# Reading a nanobody interface on a phage tail protein

The starting design is a nanobody modelled against a bacterial phage tail protein, possibly a single domain of it. It sits across several strands and loops, touching them with CDR2, CDR3 and part of its framework.

Target sequence: MAAKNETLINGVQLTASAVALYTSPVNGAGTRVVAFTATNSSAGTETYTLHVVPSGGSADSTNVLVKAKSLITNEDDEPVAIINHLIPPGGTISVLASTTLTIAVRASGIEFT

Starting design: QVQLQESGGGLVQAGGSLTLSCAVSGLTSSDALIGWFRQAPGKEREFVAAIEWLDGYTYYTDSVKGRFTISRDNAKNTVFLQMNSLKPEDTAVYYCAAEDPWDYFSIADPDKYDYWGQGTQVTVSS

Predicted starting complex, target first:
């Protein structure tokens, strides 16, 4: 089994619908999230919602890790719920914001093969 | 069975305000999402705002944040879109839509909403 440091999400502004921003390789042994940052650079308070979705699944209440967590202008967050979380093969990190293009996220971790 | 009826559209000068209403009936679960979409001539329907029926969390497209507010009054089974600081670019037919039940992937996707109102015209003159 090999381990490789990876940028999982290379900086992106969120949309109001959840989007799979990272998919753990289907042929691998999963991914451990080492770091995750959400930052609100917009003029008003916004929220973000964070899911770890199993392969082939939907983002729903059974797989939410952070629900509508408020960030004021220029606030950042590193949610404890996803740090060291294992993303199964084919699973996703799926994230949304209350307003499109207000919150940016970045993540890094270790892919296992 | 889910029925949606919009009202409140009209002609308004730029910088003005309108309140759109959506009367909602026939929801089969409290786990519904009510959204507003708009369609300008020759364009695809675009997401404007949505609200969770049960928990009241709201979602917006960036071009309307700070100007538009979605809200609900569950006692009246009504969802509102308060539109302030209107611009000519806001001119469109505004549709109320429902997804029952819903998921987070489909909030801004018009193809995932199962129920639609007839639409109400909003015209913003310069």
């Amino acid at each position: 089994m090999a381990a490789k440091n990876e940028t999982l999400i290379n900086g992106v502004q969120l949309t109001a619908s959840a989007v799979a921003l990272y998919t753990s390789p289907v042929n691998g042994a999963g991914t451990r999230v080492v770091a995750f940052t959400a930052t609100n650079s917009s003029a008003g308070t916004e929220t973000y919602t964070l899911h770890v979705v199993p392969s082939g699944g939907s983002a729903d209440s059974t797989n939410v890790l952070v629900k509508a967590k408020s960030l004021i202008t220029n606030e950042d967050d590193e949610p404890v719920a996803i740090i060291n979380h294992l993303i199964p093969p084919g699973g996703t990190i799926s994230v949304l914001a209350s307003t499109t293009l207000t919150i940016a996220v970045r993540a890094s971790g270790i892919e296992f093969t | 069975q889910v029925q949606l009826q919009e009202s409140g559209g009209g002609l308004v000068q730029a910088g003005g305000s309108l309140t759109l209403s959506c009367a909602v009936s026939g929801l089969t679960s409290s786990d519904a999402l009510i959204g507003w979409f708009r369609q300008a001539p020759g364009k695809e329907r675009e997401f404007v705002a949505a609200i969770e029926w049960l928990d009241g969390y709201t979602y917006y497209t960036d071009s309307v944040k700070g100007r538009f507010t979605i809200s609900r009054d569950n006692a009246k089974n009504t969802v509102f879109l308060q539109m302030n600081s209107l611009k000519p670019e806001d001119t469109a037919v505004y549709y109320c839509a429902a997804e029952d039940p819903w998921d987070y992937f489909s909030i801004a996707d018009p193809d995932k909403y199962d129920y639609w109102g007839q639409g109400t015209q909003v015209t913003v003159s310069s």

Numbering is sequential along each chain, not by an antibody scheme. The binder's CDR2 lies against target Lys67, Ala68 and Leu96, while its CDR3 meets the target loops around Ser17 and Ala59. In the framework, Tyr60 makes backbone hydrogen bonds with target Ser98 and Thr100, and Lys65 forms a salt bridge with target Glu46.

All structures and binding outcomes here are computed, and none has been measured. Each step mutates the binder and is compared with the parent sequence, the highest-ranked design up to that point.

## Step 1: Y57F and Y104D

Problem: Tyr57 in CDR2 rests against target Lys67 and Ala68. Tyr104 in CDR3 contacts target His51, Ala59, Asp60 and Leu96, and hydrogen-bonds to Lys67 and the backbones of Ala18 and Ala59. What do Y57F and Y104D do?

Solution: The pair is predicted to be neutral, and the parent stays. Phe57 keeps the tyrosine's contacts, while Asp104 only grazes target Ala59 and Asp60. The binder's Phe105 may compensate: it gives up some packing but takes over the backbone bond to target Ala18 and reaches Thr49 and His51.

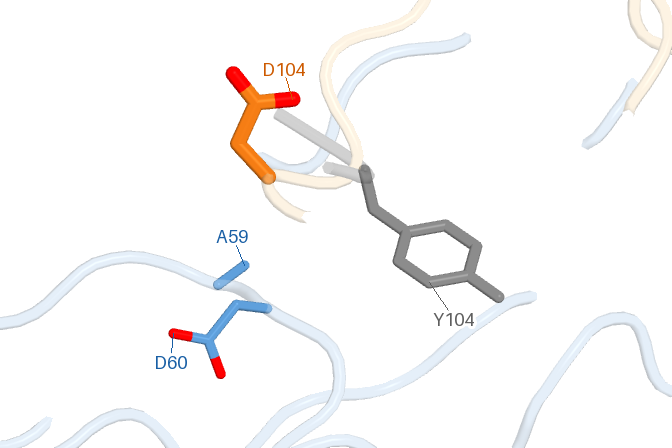
Y104D near target Ala59 and Asp60, with the old binder laid onto the new pose (old side chain gray, new one orange, target residues blue). Dashes in these pictures mark polar contacts in a single prediction; only those that persist from model to model count as bonds in the text.

## Step 2: Y59T and F105L

Problem: Tyr59 in CDR2 covers target Leu96, and Phe105 in CDR3 lies against target Ala18, Ser58, Ala59 and Ser94. How do smaller side chains fare?

Solution: The variant ranks far worse and has no reliable pose. Losing both aromatic rings may leave gaps, although their effects cannot be separated here.

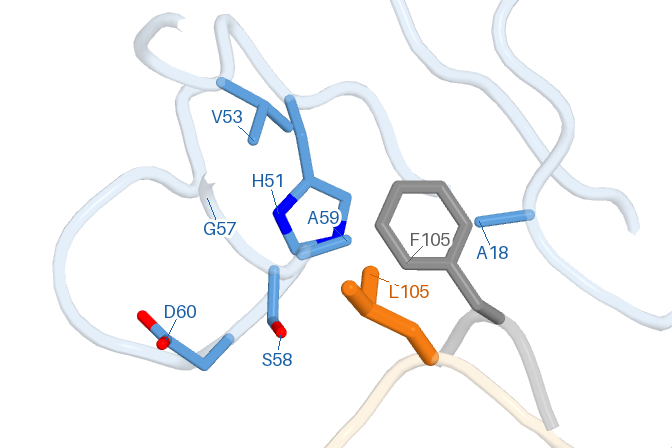
F105L near target Ala18, Ser58 and Ala59, laid onto the earlier pose.

## Step 3: Y59W

Problem: What if Tyr59, over target Leu96, becomes a larger aromatic?

Solution: Y59W is predicted to be highly deleterious, and the binder cannot be placed with confidence. The site may need tyrosine's particular shape.

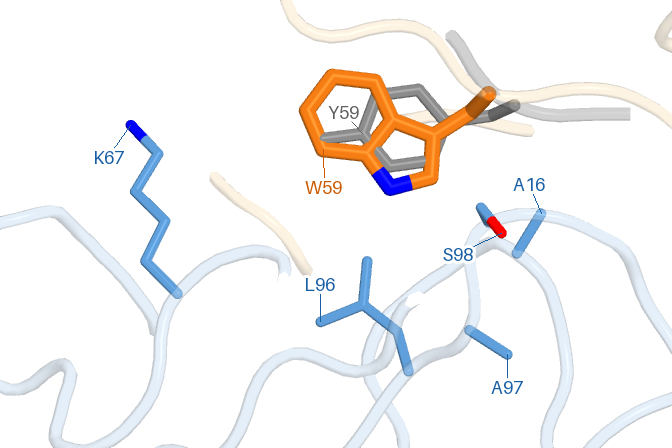
Y59W beside target Lys67, Leu96 and Ser98.

## Step 4: A108D

Problem: Ala108 in CDR3 hydrogen-bonds to target Ser17 through its backbone. What does an aspartate change?

Solution: The modelled interaction gets stronger, and A108D enters the parent sequence. Asp108 keeps the backbone bond and adds a side-chain hydrogen bond to target Ser17. The gain probably comes from the carboxylate, which can accept hydrogen bonds as a methyl group cannot.

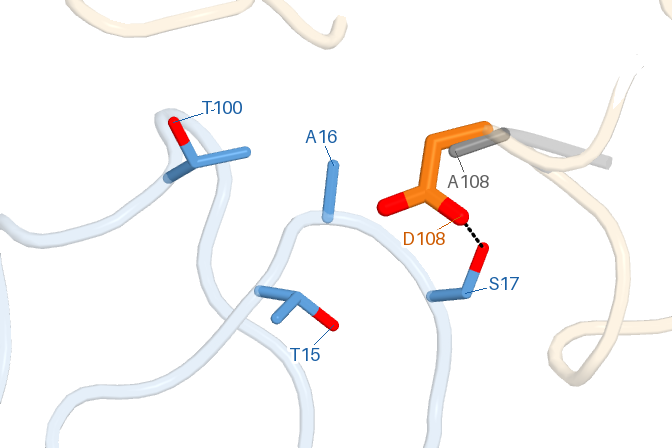
A108D beside target Ala16 and Ser17.

## Step 5: Y104I, D108E and D109N

Problem: Tyr104 spans target His51, Ala59 and Leu96, Asp108 bonds to target Ser17, and Asp109 brushes that serine. What follows from mutating all three CDR3 residues?

Solution: The combination is predicted to be very damaging, so the parent is kept. No dependable pose emerges, and the loss cannot be assigned to one mutation.

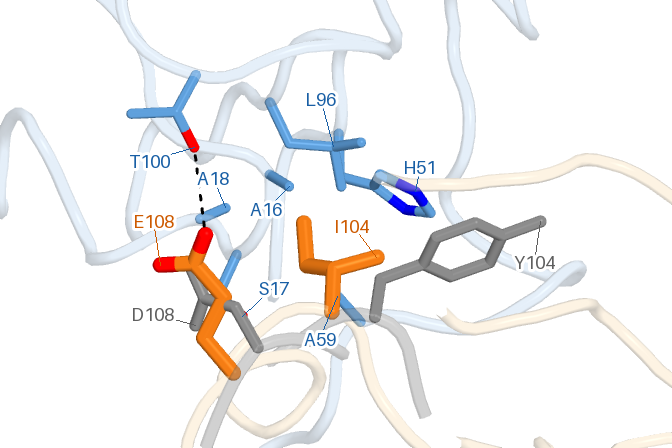
Y104I and D108E among target Ser17, His51, Ala59 and Leu96.

## Step 6: Y59Q and Y104I

Problem: Tyr59 and Tyr104 both touch target Leu96. How do glutamine and isoleucine compare?

Solution: They rank much worse, leaving the binding geometry uncertain. Removing both rings could uncover the hydrophobic leucine, though either mutation might be responsible.

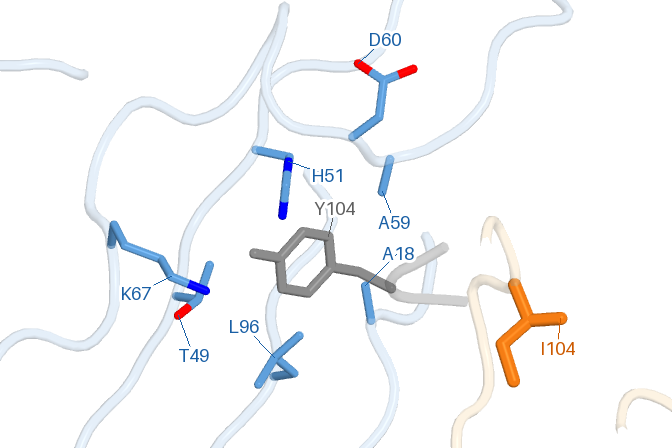
Y104I near target His51, Lys67 and Leu96, laid onto the earlier pose.

## Step 7: Y104E and D108F

Problem: Tyr104 hydrogen-bonds to target Lys67, and Asp108 to target Ser17. What happens with an acid at 104 and a ring at 108?

Solution: The modelled interaction gets far weaker, without a trustworthy pose. Phenylalanine cannot make the aspartate's side-chain bond, but Y104E may contribute too.

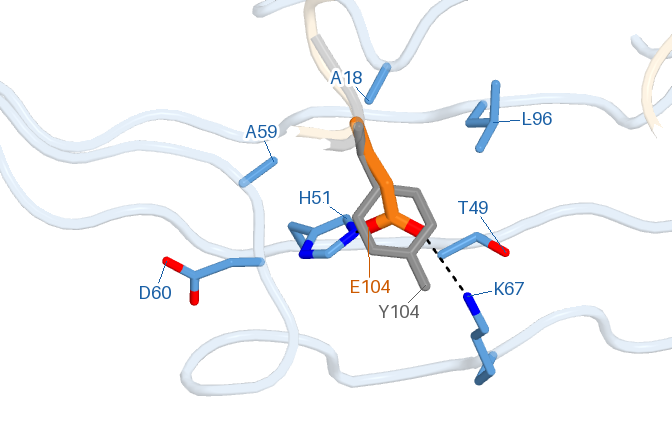
Y104E near target His51, Asp60 and Lys67.

## Step 8: E52Q

Problem: Glu52 in CDR2 forms a salt bridge with target Lys67. What is the effect of an uncharged side chain of similar shape?

Solution: E52Q is predicted to be severely deleterious, and no convincing complex forms. Since glutamine can still hydrogen-bond, the charge is probably what matters.

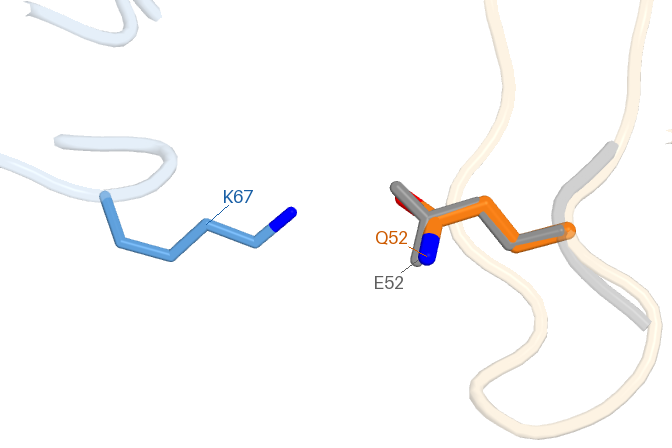
E52Q opposite target Lys67, laid onto the earlier pose.

## Step 9: E52D, E99Q and D108V

Problem: Glu52 pairs with target Lys67, Glu99 in CDR3 has no lasting target contact, and Asp108 bonds to target Ser17. How does this trio of mutations rank?

Solution: It ranks far worse, with an uncertain placement. Asp52 may be too short for the salt bridge, and Val108 has no polar side chain, but neither explanation is isolated.

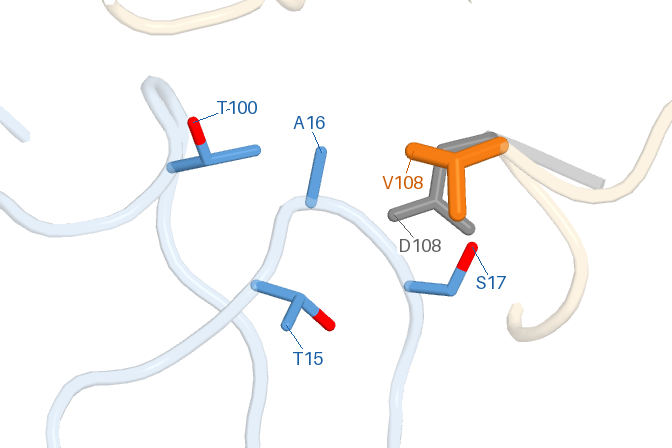
D108V near target Ala16 and Ser17, laid onto the earlier pose.

## Step 10: S106L

Problem: Ser106 in CDR3 just skims target Ser17. What does leucine do there?

Solution: The mutation is predicted to be very damaging, and the model finds no credible pose. So light a contact does not explain the loss; a bulky hydrophobic group might disturb the loop's shape.

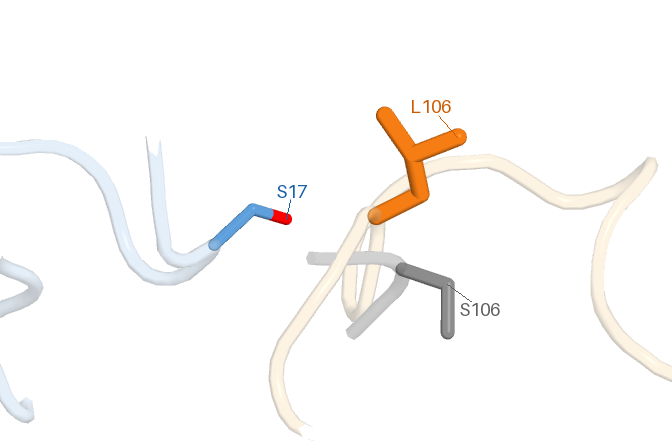
S106L beside target Ser17.

## Step 11: Y57W, Y59A and D108Y

Problem: Tyr57 touches target Lys67 and Ala68, Tyr59 covers target Leu96, and Asp108 holds target Ser17. What comes of enlarging positions 57 and 108 while trimming 59?

Solution: The modelled interaction weakens sharply, and the pose is unresolved. This fits a preference for tyrosine at 59, without ruling out the other mutations as causes.

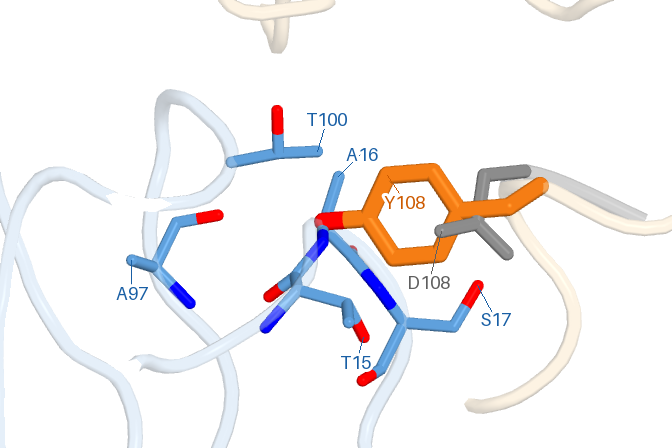
D108Y near target Ala16, Ser17 and Thr100, laid onto the earlier pose.

## Step 12: Y104M

Problem: Tyr104 lies among target His51, Ala59, Asp60 and Leu96 and bonds to Lys67. How does flexible methionine fare?

Solution: Y104M ranks far worse and yields no reliable complex. Loss of the ring and hydroxyl is a plausible but incomplete explanation, since Asp104 is tolerated in step 1, in a different background and with Phe105 making new contacts.

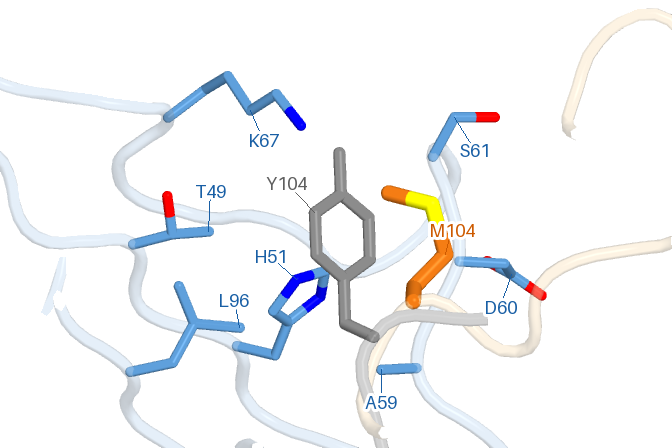
Y104M among target His51, Ala59, Lys67 and Leu96.

## Step 13: Y104F and D108Y

Problem: Tyr104 hydrogen-bonds to target Lys67, and Asp108 to target Ser17. What if the first loses its hydroxyl and the second becomes aromatic?

Solution: The pair is predicted to be strongly deleterious, with no settled pose. Both polar interactions may suffer, so this does not test the hydroxyl alone.

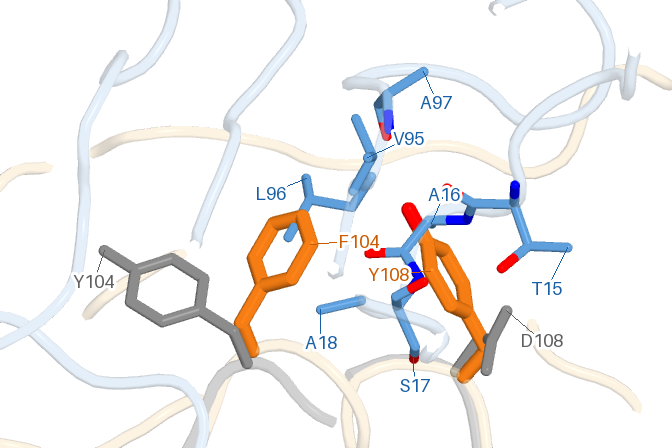
Y104F and D108Y near target Ser17, Ala18 and Leu96, laid onto the earlier pose.

## Step 14: S106N, I107R and D108E

Problem: Ser106 grazes target Ser17, while Ile107 and Asp108 hydrogen-bond to it. What does remodelling this stretch of CDR3 do?

Solution: The variant ranks worse, and the parent stands. The pose shifts: Asn106 meets target Ala16 and Ser17, but Arg107 only brushes Ser98 and Glu108 has no stable contact. The binder's Asp31 reaches target Ser61, while its Tyr59 leaves Leu96 and its Tyr60 loses the backbone bond to Ser98. The new contacts apparently do not repay the losses.

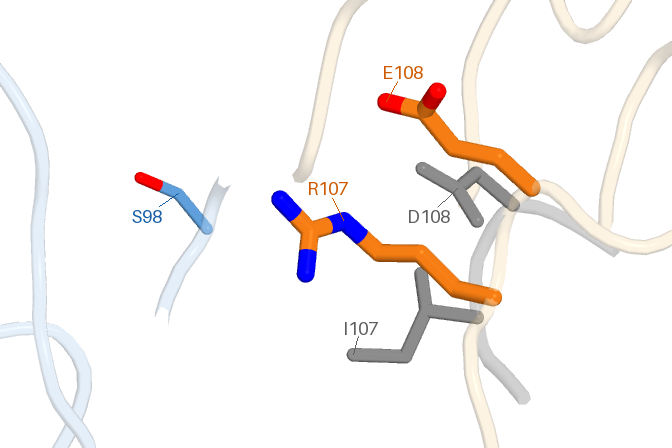
I107R and D108E with target Ser98, the old binder laid onto the new pose.

## Step 15: F105L

Problem: Phe105 now rests on target Ala18, Ser58 and Ala59. What does leucine do as the sole mutation?

Solution: The modelled interaction gets much weaker, and no pose is well supported. Leucine's branched shape may fit poorly here, and this mutation alone could account for step 2.

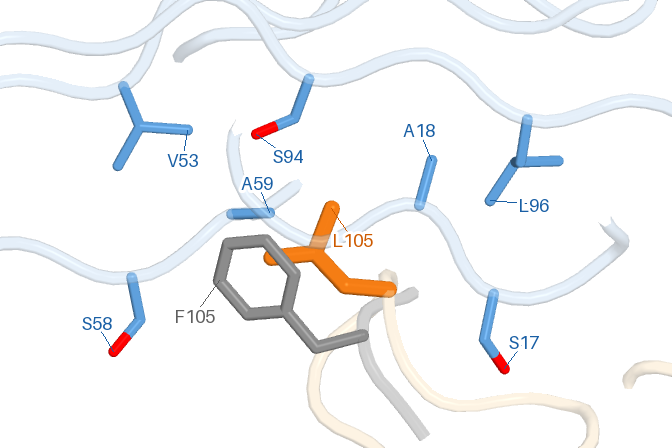
F105L near target Ala18, Ser58 and Ala59.

## Step 16: L54E, D100E and F105E

Problem: Leu54 in CDR2 and Asp100 in CDR3 make no persistent target contact, whereas Phe105 touches target Ala18, Ser58 and Ala59. What if all become glutamate?

Solution: The set is predicted to be beneficial and joins the parent sequence. Glu54 and Glu100 stay off the target. Glu105 lies along target Ser58 and Ala59 and hydrogen-bonds to the Ala59 backbone, although the binder's Tyr104 loses its own backbone bond there. The binder's Tyr59, Tyr60 and Tyr104 gain packing against target Ser98, Thr99 and Thr49, respectively. Glutamate may suit this loop by offering a hydrogen bond that leucine cannot, but the three mutations share the credit.

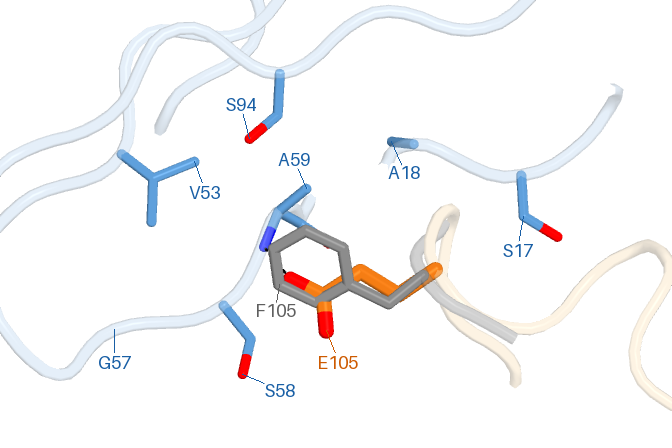
F105E near target Ala18, Ser58 and Ala59.

## Step 17: E99K and D103V

Problem: In CDR3, Glu99 has no lasting target contact and Asp103 lightly touches target Ala59. What does replacing both acids do?

Solution: The pair is predicted to be highly advantageous, and both mutations are carried forward. Val103 nestles against target Ser58, while Lys99 makes no stable contact. Tyr104 regains its backbone bond with target Ala59, and Glu105 reaches Ser17 and Ala18, though some packing against target Lys67, Thr99 and Leu101 is lost. Less negative charge near target Asp60, or within CDR3 itself, may help the loop settle. Neither mutation is tested alone.

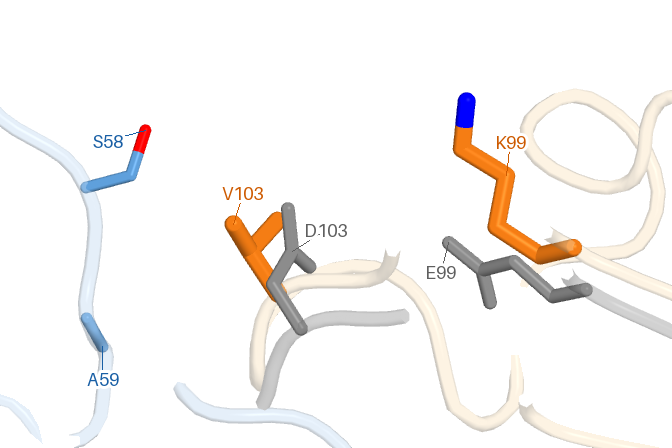
D103V and E99K, shown with target Ser58 and Ala59.

## Step 18: I107M

Problem: Ile107 sits against target Ala16 and bonds through its backbone to Ser17. How does an unbranched hydrophobic side chain compare?

Solution: I107M ranks far worse and is not kept. Met107 retains those contacts and even adds packing against target Ser17. Elsewhere, hydrogen bonds disappear between binder Asp62 and target Thr100, binder Lys65 and target Thr45, and binder Glu105 and target Ser17. Isoleucine's stiffer, branched shape may help keep the wider interface aligned.

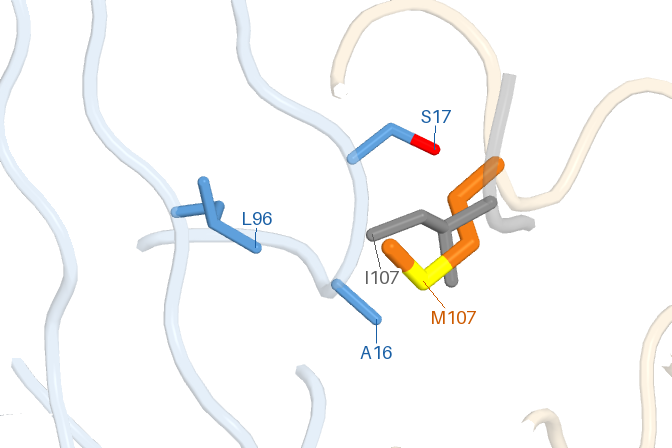
I107M near target Ala16, Ser17 and Leu96.

## The resulting design

The best design overall comes from step 17 and carries L54E, E99K, D100E, D103V, F105E and A108D. It ranks far better than the start, and its interface is predicted with confidence.

Final design: QVQLQESGGGLVQAGGSLTLSCAVSGLTSSDALIGWFRQAPGKEREFVAAIEWEDGYTYYTDSVKGRFTISRDNAKNTVFLQMNSLKPEDTAVYYCAAKEPWVYESIDDPDKYDYWGQGTQVTVSS

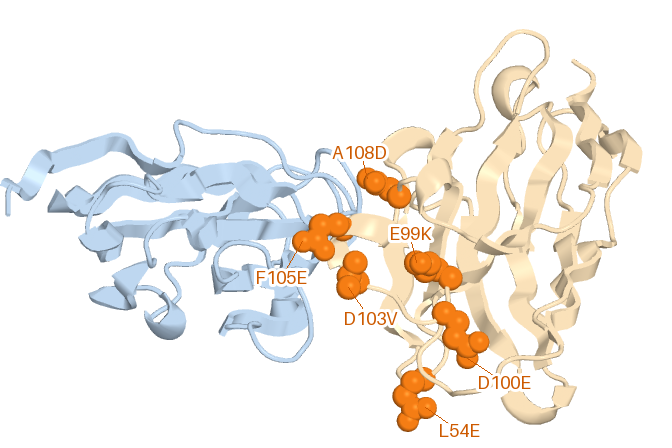
The whole final complex, with the target pale blue, the binder pale orange and side chains that differ from the start as orange spheres.

## What this target wants from a binder

In CDR2, the predictions favor glutamate at 52 to pair with target Lys67, an aromatic at 57 against Lys67 and Ala68, and tyrosine at 59 over Leu96. The framework contributes backbone hydrogen bonds from Tyr60 and Asp62 to the target loop bearing Ser98 and Thr100, and a salt bridge from Lys65 to target Glu46. None of these framework residues is varied.

In CDR3, the predictions favor keeping Tyr104 across target His51, Ala59 and Leu96, and placing branched Ile107 and short, acidic Asp108 against target Ala16 and Ser17. They also favor Glu105 and Val103 along the target's Ser58 and Ala59 loop, though each is supported only together with its companion mutations: Glu54 and Glu100 for the first, Lys99 for the second.

The models argue against neutralizing Glu52, and against tryptophan at 59, methionine at 104 or 107, and leucine at 105 or 106. Several of these add or preserve hydrophobic surface, which suggests that exact shape and well-placed polar groups matter more to this target than hydrophobic bulk.